# Mutating a minibinder against the response regulator UvrY

The target is the response regulator UvrY from an unclassified Variovorax, possibly a single domain of it.

Target sequence: MTTPDLRPGPRLRVVLVEDDPALSARFAQLLRALDGAELAFTASTDADASAWLDAHPHGWDLALIDVFLASGHGFRVLRHCQHRAPGQKVVMMSNYDRDPMRQRALDAGADAFFEKATQLEELIAFCVAHRR

Starting minibinder sequence: SKEEEKKRFIERLKKLKETMGFKSMENLVLDMMTKFSLKEVVDILFEVLSPEEIIDFLESMYPELAKVLLKEFMKDPEFRKYFEERLQ

In silico complex, binder last:
Amino acid sequence: MTTPDLRPGPRLRVVLVEDDPALSARFAQLLRALDGAELAFTASTDADASAWLDAHPHGWDLALIDVFLASGHGFRVLRHCQHRAPGQKVVMMSNYDRDPMRQRALDAGADAFFEKATQLEELIAFCVAHRR
Amino acid sequence: SKEEEKKRFIERLKKLKETMGFKSMENLVLDMMTKFSLKEVVDILFEVLSPEEIIDFLESMYPELAKVLLKEFMKDPEFRKYFEERLQ
Repeated sequence: MTTPDLRPGPRLRVVLVEDDPALSARFAQLLRALDGAELAFTASTDADASAWLDAHPHGWDLALIDVFLASGHGFRVLRHCQHRAPGQKVVMMSNYDRDPMRQRALDAGADAFFEKATQLEELIAFCVAHRR
Repeated sequence: SKEEEKKRFIERLKKLKETMGFKSMENLVLDMMTKFSLKEVVDILFEVLSPEEIIDFLESMYPELAKVLLKEFMKDPEFRKYFEERLQ
């Protein structure tokens, strides 16, 4: 940052759980464009995501979790977030377009659900709304 | 308990298999994923389905879910052998 912020707010620390490298790179690019957000961690498996979340219970503000992963699934990661602080938000995402995936994700404890193919703008708006 | 939940899912899967075939079983699998690891889900499916029925079920479901489940099923040596022999 070339101009110091005399009252710097905490940056939104984002955890991305996604096994598609192209999509992960796209999210990293979009987050860099948001002043006040950063990727704290990226994982491609439920095991790696869960281990990091267990080790860093207060090291993140927003988790973006894909339902289907090359190894495991995102609902297992969501379970590791069940006792998060009120300021920590979890967003589930998927290309799965059949009912009732949105309600299933919300009932399992997610704060929001977005379809990756059709709701990228809404996902970005959610990230912006929680930017510090 | 977790074992009691597992038993209830097994019984629900058996009933769906007998009455409605594989079309309604996909949602039950997704519901199980909210409660169990992928390995545990596959273990439950092995309790209810033969290897032939597993393959037929995978062919009927959402492709990305089928891909995830197949990868886990292939960790079982007996299923892997059956699957590989069928490809010949």

All structures and binding effects described here are predicted by computation, and none has been measured.

## The target's Phe68 to His73 loop

The first variant makes the mutation L38Q in the starting design, our initial parent sequence. Leu38, on the binder's helix 3, rests against the target's Gly72 and His73. The variant is expected to be a much weaker binder, and the model cannot place it reliably on the target. Glutamine keeps much of leucine's bulk but adds a polar amide, which may find no hydrogen-bonding partner here.

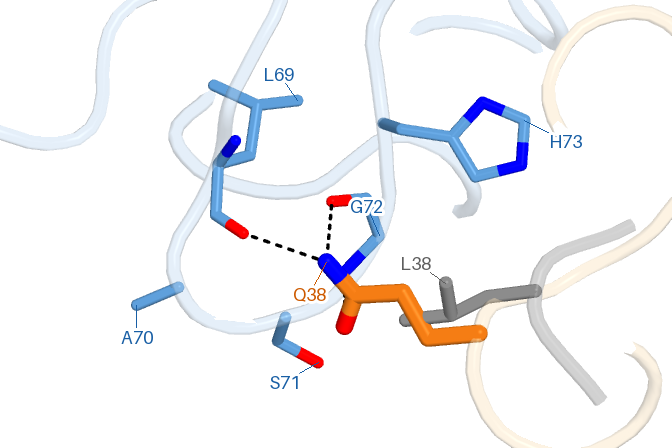
L38Q beside target residues Leu69 to His73, with the old side chain in gray, the new one in orange and the target in blue. Dashes in these pictures mark polar contacts in a single prediction; a bond that most other predictions lack is treated as absent in the text.

E64L changes a helix 5 glutamate that touches the target's Phe68 and lies near the similarly charged Asp66. By the model, this variant is far less likely to bind, and its position on the target is uncertain. Removing a like-charge pair looks attractive on paper, but the glutamate may offer polar interactions that outweigh the repulsion.

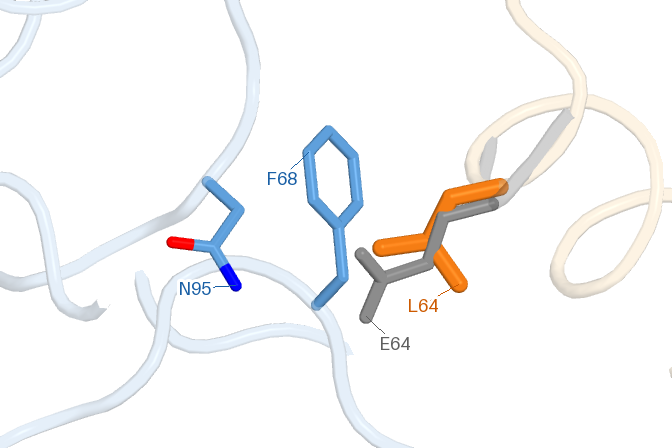
E64L with the target's Phe68 and Asn95.

## Helix 2 and the target's Arg104

Asp31, on the binder's helix 2, forms a salt bridge with the target's Arg104, and D31W replaces it with a large aromatic residue. The result is a poorer predicted binder with no dependable bound structure. Tryptophan can stack against arginine, but that possibility apparently does not make up for the lost charge pair.

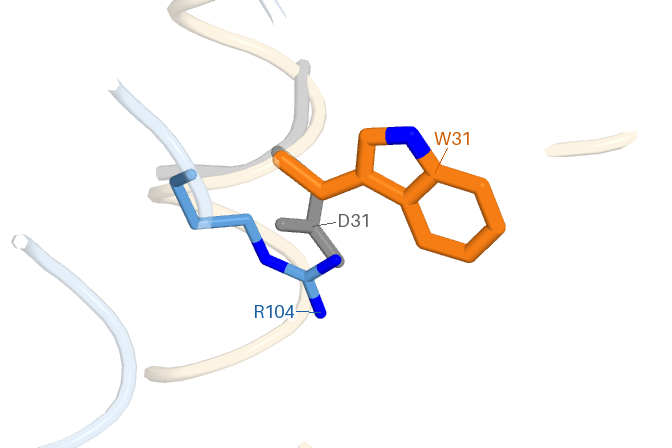
D31W with the target's Arg104.

One turn along the helix, T34Y alters a threonine nestled among the target's Phe75, Arg104 and Ala108. It comes out behind in the prediction, and the model settles on no clear arrangement. A tyrosine ring is probably too large for the space that threonine fills.

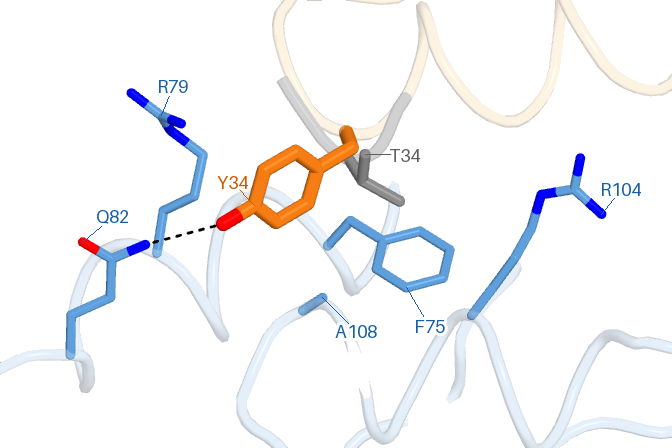
T34Y with the target's Phe75, Arg79, Gln82, Arg104 and Ala108.

E26W/L30E/L38F changes three binder residues together. Glu26 hydrogen bonds to the target's Tyr96 and pairs with Arg98, Leu30 sits among the target's Phe68, Tyr96, Met101 and Arg104, and Leu38 meets Gly72 and His73. The combination is predicted to be highly damaging and yields no trustworthy complex. Putting a charge into the largely hydrophobic site at position 30 is a plausible cause, although the three effects cannot be separated.

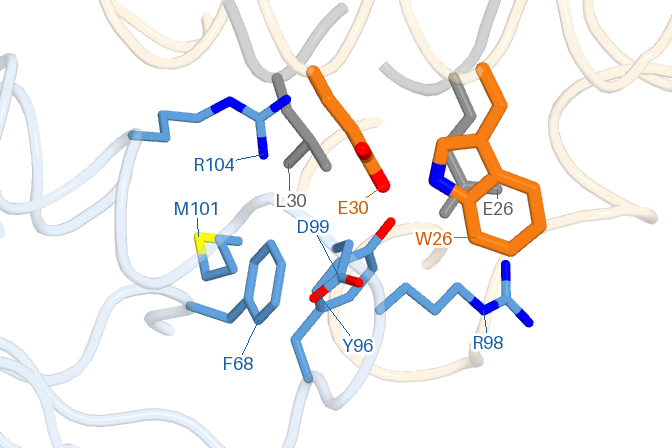
L30E and E26W, laid onto the earlier design's pose, with the target's Phe68, Tyr96, Arg98, Met101 and Arg104.

## Helix 5 and its neighbors at the interface

K71N shortens a helix 5 lysine that donates a hydrogen bond to the backbone of the target's Ala70. This variant is expected to be a stronger binder and becomes the parent sequence. Asn71 only grazes Ala70, so the contacts do not explain the gain. They do suggest that the lysine's hydrogen bond is dispensable.

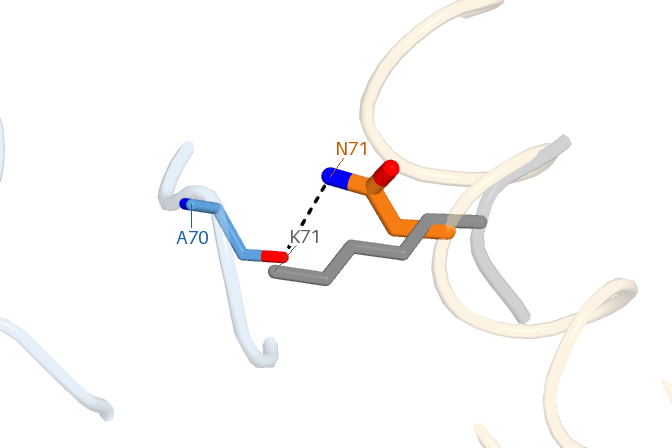
K71N with the target's Ala70.

On this parent sequence, T34V/L38F/E64T alters the binder's contacts with the target's Phe75, Arg104 and Ala108 (Thr34), Gly72 and His73 (Leu38), and Phe68 (Glu64). The variant falls far behind in the prediction, without a credible binding mode. Valine closely matches threonine in shape, but the added bulk at 38 and the lost carboxylate at 64 prevent us from judging it separately.

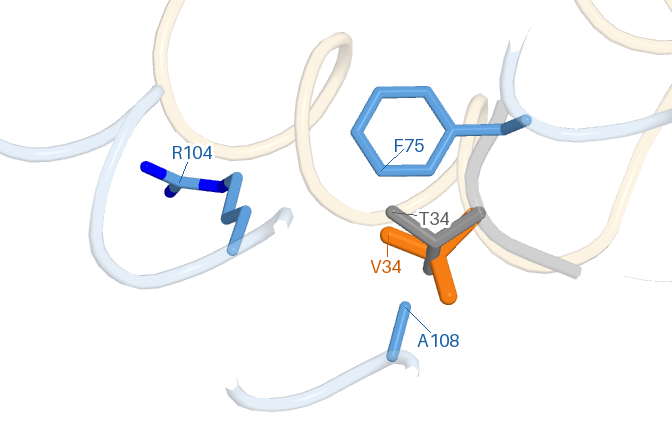
T34V with the target's Phe75, Arg104 and Ala108.

## Helix 2 and the Tyr62 loop

D31R reverses the charge of the binder's aspartate that pairs with the target's Arg104. The model finds this variant much less likely to bind and cannot dock it with confidence. An attraction would become a repulsion between two arginines. Together with D31W, this suggests that the negative charge at position 31 matters.

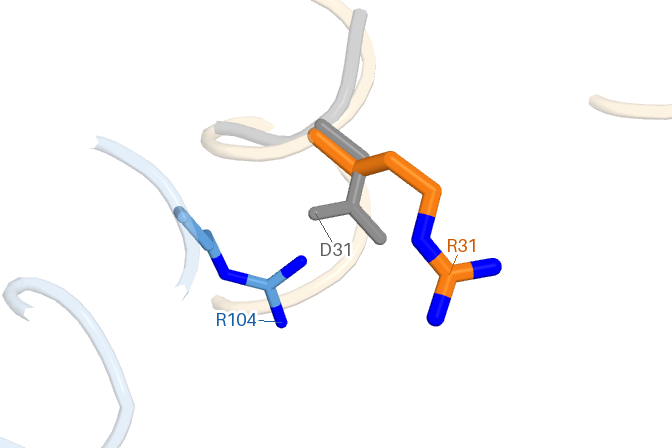
D31R with the target's Arg104.

T34S removes just a methyl group from the threonine facing the target's Phe75, Arg104 and Ala108. It is a far poorer predicted binder, with no well-defined complex. The methyl probably supplies useful nonpolar contact. Since tyrosine also loses ground, the site seems to call for a close fit in size.

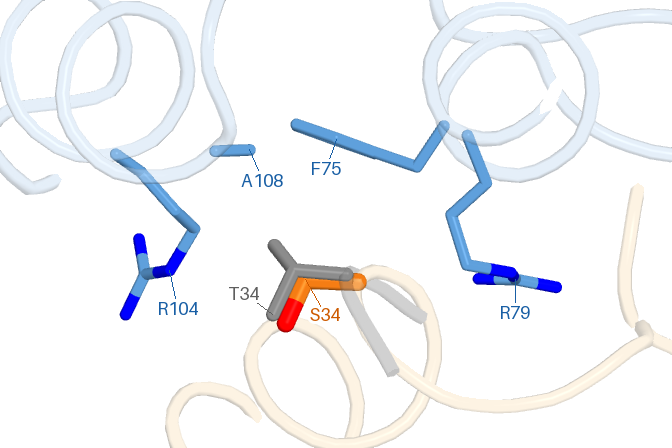
T34S with the target's Phe75, Arg79, Arg104 and Ala108.

L38N/Y62V/L65M combines another substitution opposite the target's Gly72 and His73 with two near its Phe68. The binder's Leu65 touches that ring, while its loop residue Tyr62 lies against the target's Phe68, Tyr96 and Arg98 and hydrogen bonds to the backbone of Asn95 and Tyr96. This set is predicted to be severely damaging, leaving the binder's placement unresolved. Valine offers neither tyrosine's ring nor its hydroxyl, though the polar residue at 38 or the methionine could also contribute.

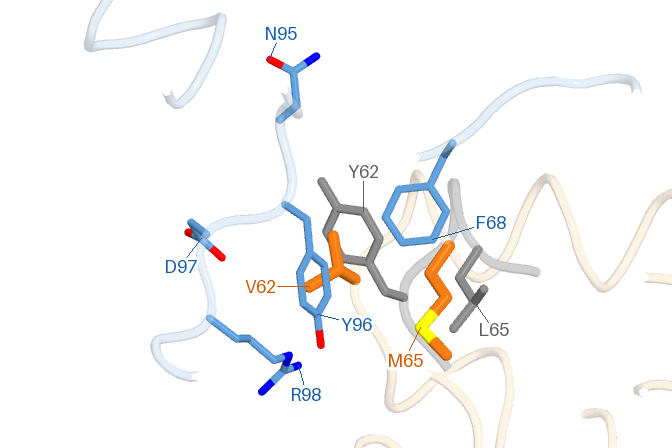
Y62V and L65M with the target's Phe68 and Asn95 to Arg98.

Next comes E26P/L30I/L38K. In the current parent sequence, Glu26 both touches and hydrogen bonds to the target's Tyr96, Leu30 occupies the site between Phe68, Tyr96, Met101 and Arg104, and Leu38 still faces Gly72 and His73. A much weaker binder is expected, and no reliable structure emerges. Proline may distort helix 2, isoleucine branches differently from leucine, and lysine brings a charge to a nonpolar position. Any of these could be responsible.

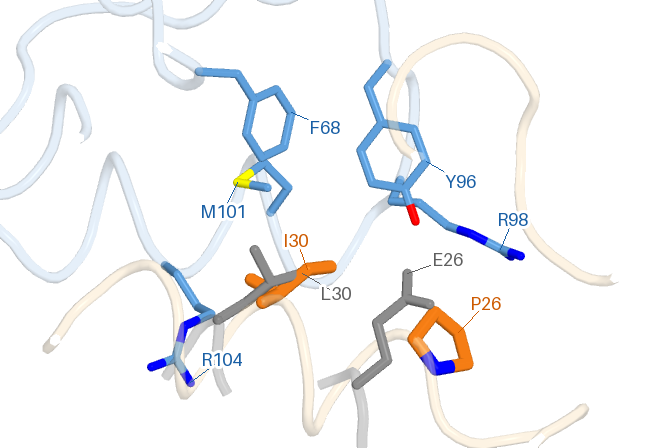
L30I and E26P with the target's Phe68, Tyr96, Arg98, Met101 and Arg104.

L30W/M33L/K35E lies entirely on helix 2. Besides Leu30 in its hydrophobic site, it changes Met33, which contacts the target's Phe68 and His73 and has a backbone hydrogen bond with His73, and Lys35, which just brushes the target's Arg79. The variant comes out far behind in the prediction, with an uncertain binding mode. Tryptophan may overfill the site at 30, but the other mutations cannot be cleared.

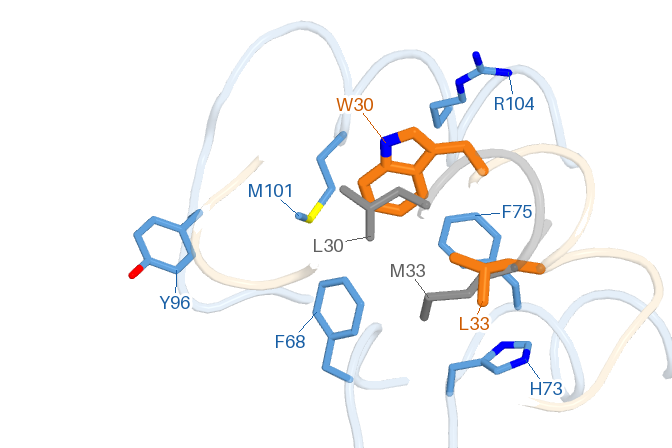
L30W and M33L with the target's Phe68, His73, Phe75, Tyr96, Met101 and Arg104.

M33I tests the methionine beside the target's Phe68 and His73 on its own. By the model, binding is far less likely, and the two chains find no convincing fit. Methionine's flexible, unbranched chain may slip between these rings in a way that a branched one cannot, which would also agree with the variant containing M33L.

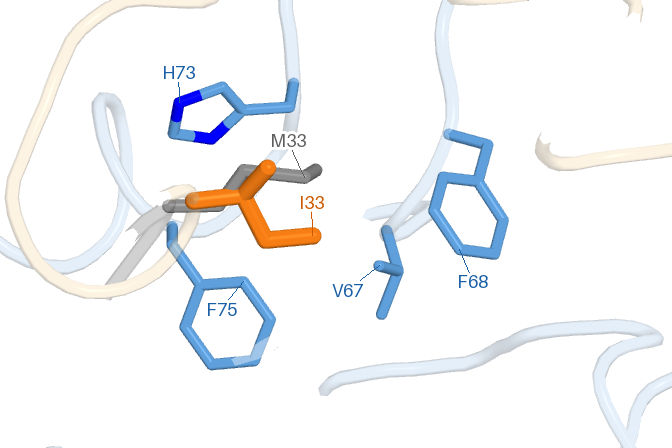
M33I with the target's Val67, Phe68, His73 and Phe75.

## Around the target's Tyr96

L65F enlarges the helix 5 leucine that touches the target's Phe68. The variant is a poorer predicted binder. Phe65 reaches both Phe68 and Tyr96 on the target, but hydrogen bonds disappear elsewhere, from the binder's Asn27 to the target's Arg104 and from its Tyr62 to the backbone of Tyr96. With these neighbors, the ring may shift the interface at a greater cost than its added contact repays.

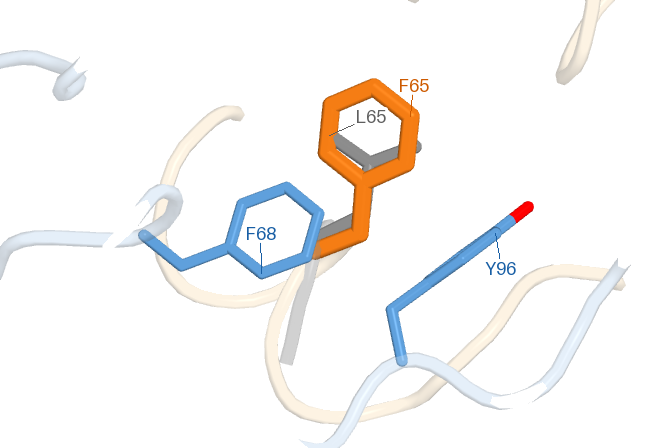
L65F with the target's Phe68 and Tyr96.

E26R replaces the binder's glutamate that lies against the target's Tyr96 and hydrogen bonds to it. The mutation is predicted to be very damaging, and the model offers no secure placement. Arginine cannot accept a hydrogen bond as glutamate does, and it would bring positive charge near the target's Arg98.

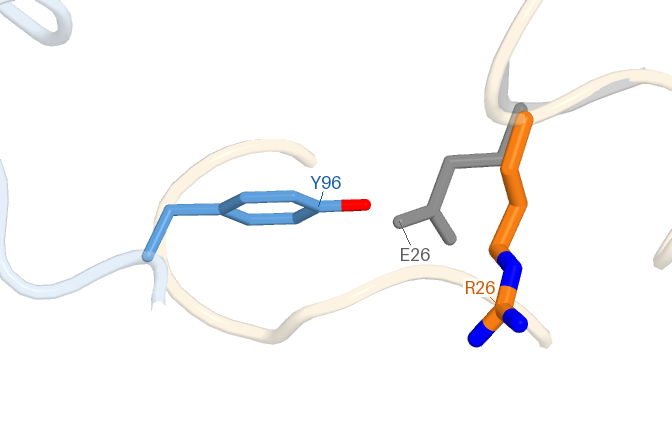
E26R, laid onto the earlier design's pose, with the target's Tyr96.

E26K/E64K/K75L alters that same glutamate, along with Glu64, near the target's Asp66 and Phe68, and the binder's Lys75, which has no consistent target contact. This variant is expected to be a far weaker binder and cannot be positioned reliably. Although Lys64 could in principle pair with Asp66, the result fits the earlier signs that both glutamates are useful. No single mutation is isolated here.

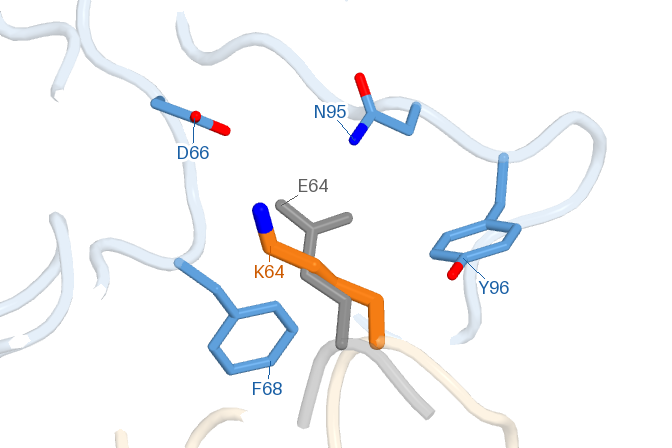
E64K with the target's Asp66, Phe68, Asn95 and Tyr96.

## The face opposite Gly72 and His73

L38A trims the binder's leucine against the target's Gly72 and His73 down to a methyl group. It comes out ahead in the prediction and joins K71N in the parent sequence. Ala38 makes only light contact with those two residues, but the binder's Met33 now reaches the target's Phe75, and its Glu64 no longer sits close to Asp66. A small side chain may let the binder settle more snugly. That would fit the losses with glutamine, phenylalanine, asparagine and lysine, all larger than alanine, though only glutamine is tested alone.

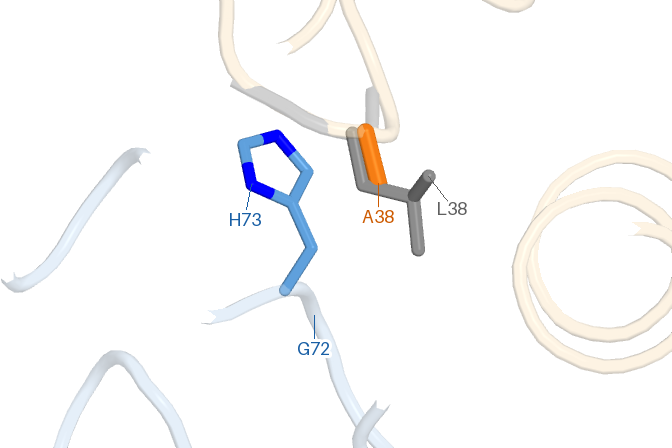
L38A with the target's Gly72 and His73.

L65F/V68F/E72N changes helix 5, where the binder's Leu65 and Val68 both touch the target's Phe68 and its Glu72 makes no lasting contact. The variant is a better predicted binder, and all three mutations are carried forward. Phe65 meets the target's Phe68 and Tyr96, the binder's new Phe68 meets the target's Phe68 and His73, and Asn72 remains out of steady contact.

Elsewhere, the binder's Glu26 gains packing against Tyr96 and its Ala38 against Gly72, while its Lys23 approaches the like-charged Arg98. The binder's Thr34 loses touch with Ala108, and its Tyr62 gives up both the target's Phe68 and the hydrogen bond to the Tyr96 backbone. An enlarged aromatic cluster may outweigh these costs. Since L65F alone is unfavorable in an earlier parent sequence, its value may depend on the accompanying mutations or on Ala38, and no single change can take the credit.

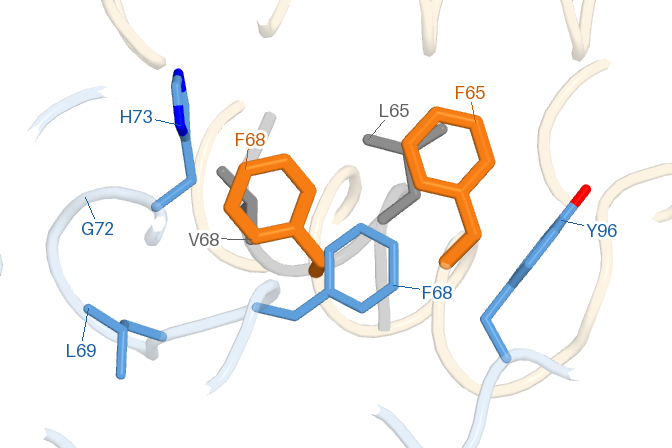
V68F and L65F with the target's Phe68, Leu69, Gly72, His73 and Tyr96.

## The resulting interface

The best design overall carries L38A/L65F/V68F/K71N/E72N. It is expected to be a much stronger binder than the starting design, and its interface is modelled with confidence.

Final sequence: SKEEEKKRFIERLKKLKETMGFKSMENLVLDMMTKFSAKEVVDILFEVLSPEEIIDFLESMYPEFAKFLLNNFMKDPEFRKYFEERLQ

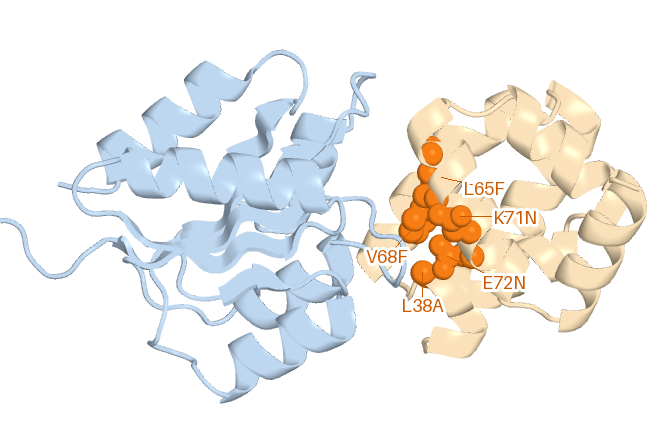
The final complex, with the target in pale blue, the binder in pale orange and the side chains that differ from the start as orange spheres.

The predictions favor a binder that covers the target's Phe68, His73, Phe75, Tyr96 and Met101 with well-fitted nonpolar side chains. On helix 2, that means leucine at 30, flexible methionine at 33 and threonine at 34. Position 38 does best with a small residue opposite the target's Gly72. On helix 5, phenylalanines at 65 and 68 are favored as part of a set that includes Asn72, and asparagine is preferred to lysine at 71.

Around this core, the model favors acidic binder residues: Asp31 for the target's Arg104, which Asn27 also hydrogen bonds, and Glu26 for Tyr96 and Arg98. Glu64 is worth keeping despite its closeness to Asp66, and in the final model it hydrogen bonds to the backbone of the target's Asn95 and Tyr96. Tyr62 lies along the target's loop from Asn95 to Arg98, though its importance, like that of Leu30, is tested only in combinations.

The predictions argue against positive charge at binder positions 26 and 31, branching at 33, a much larger or a smaller residue at 34, bulky or polar residues at 38, and a hydrophobic replacement for Glu64.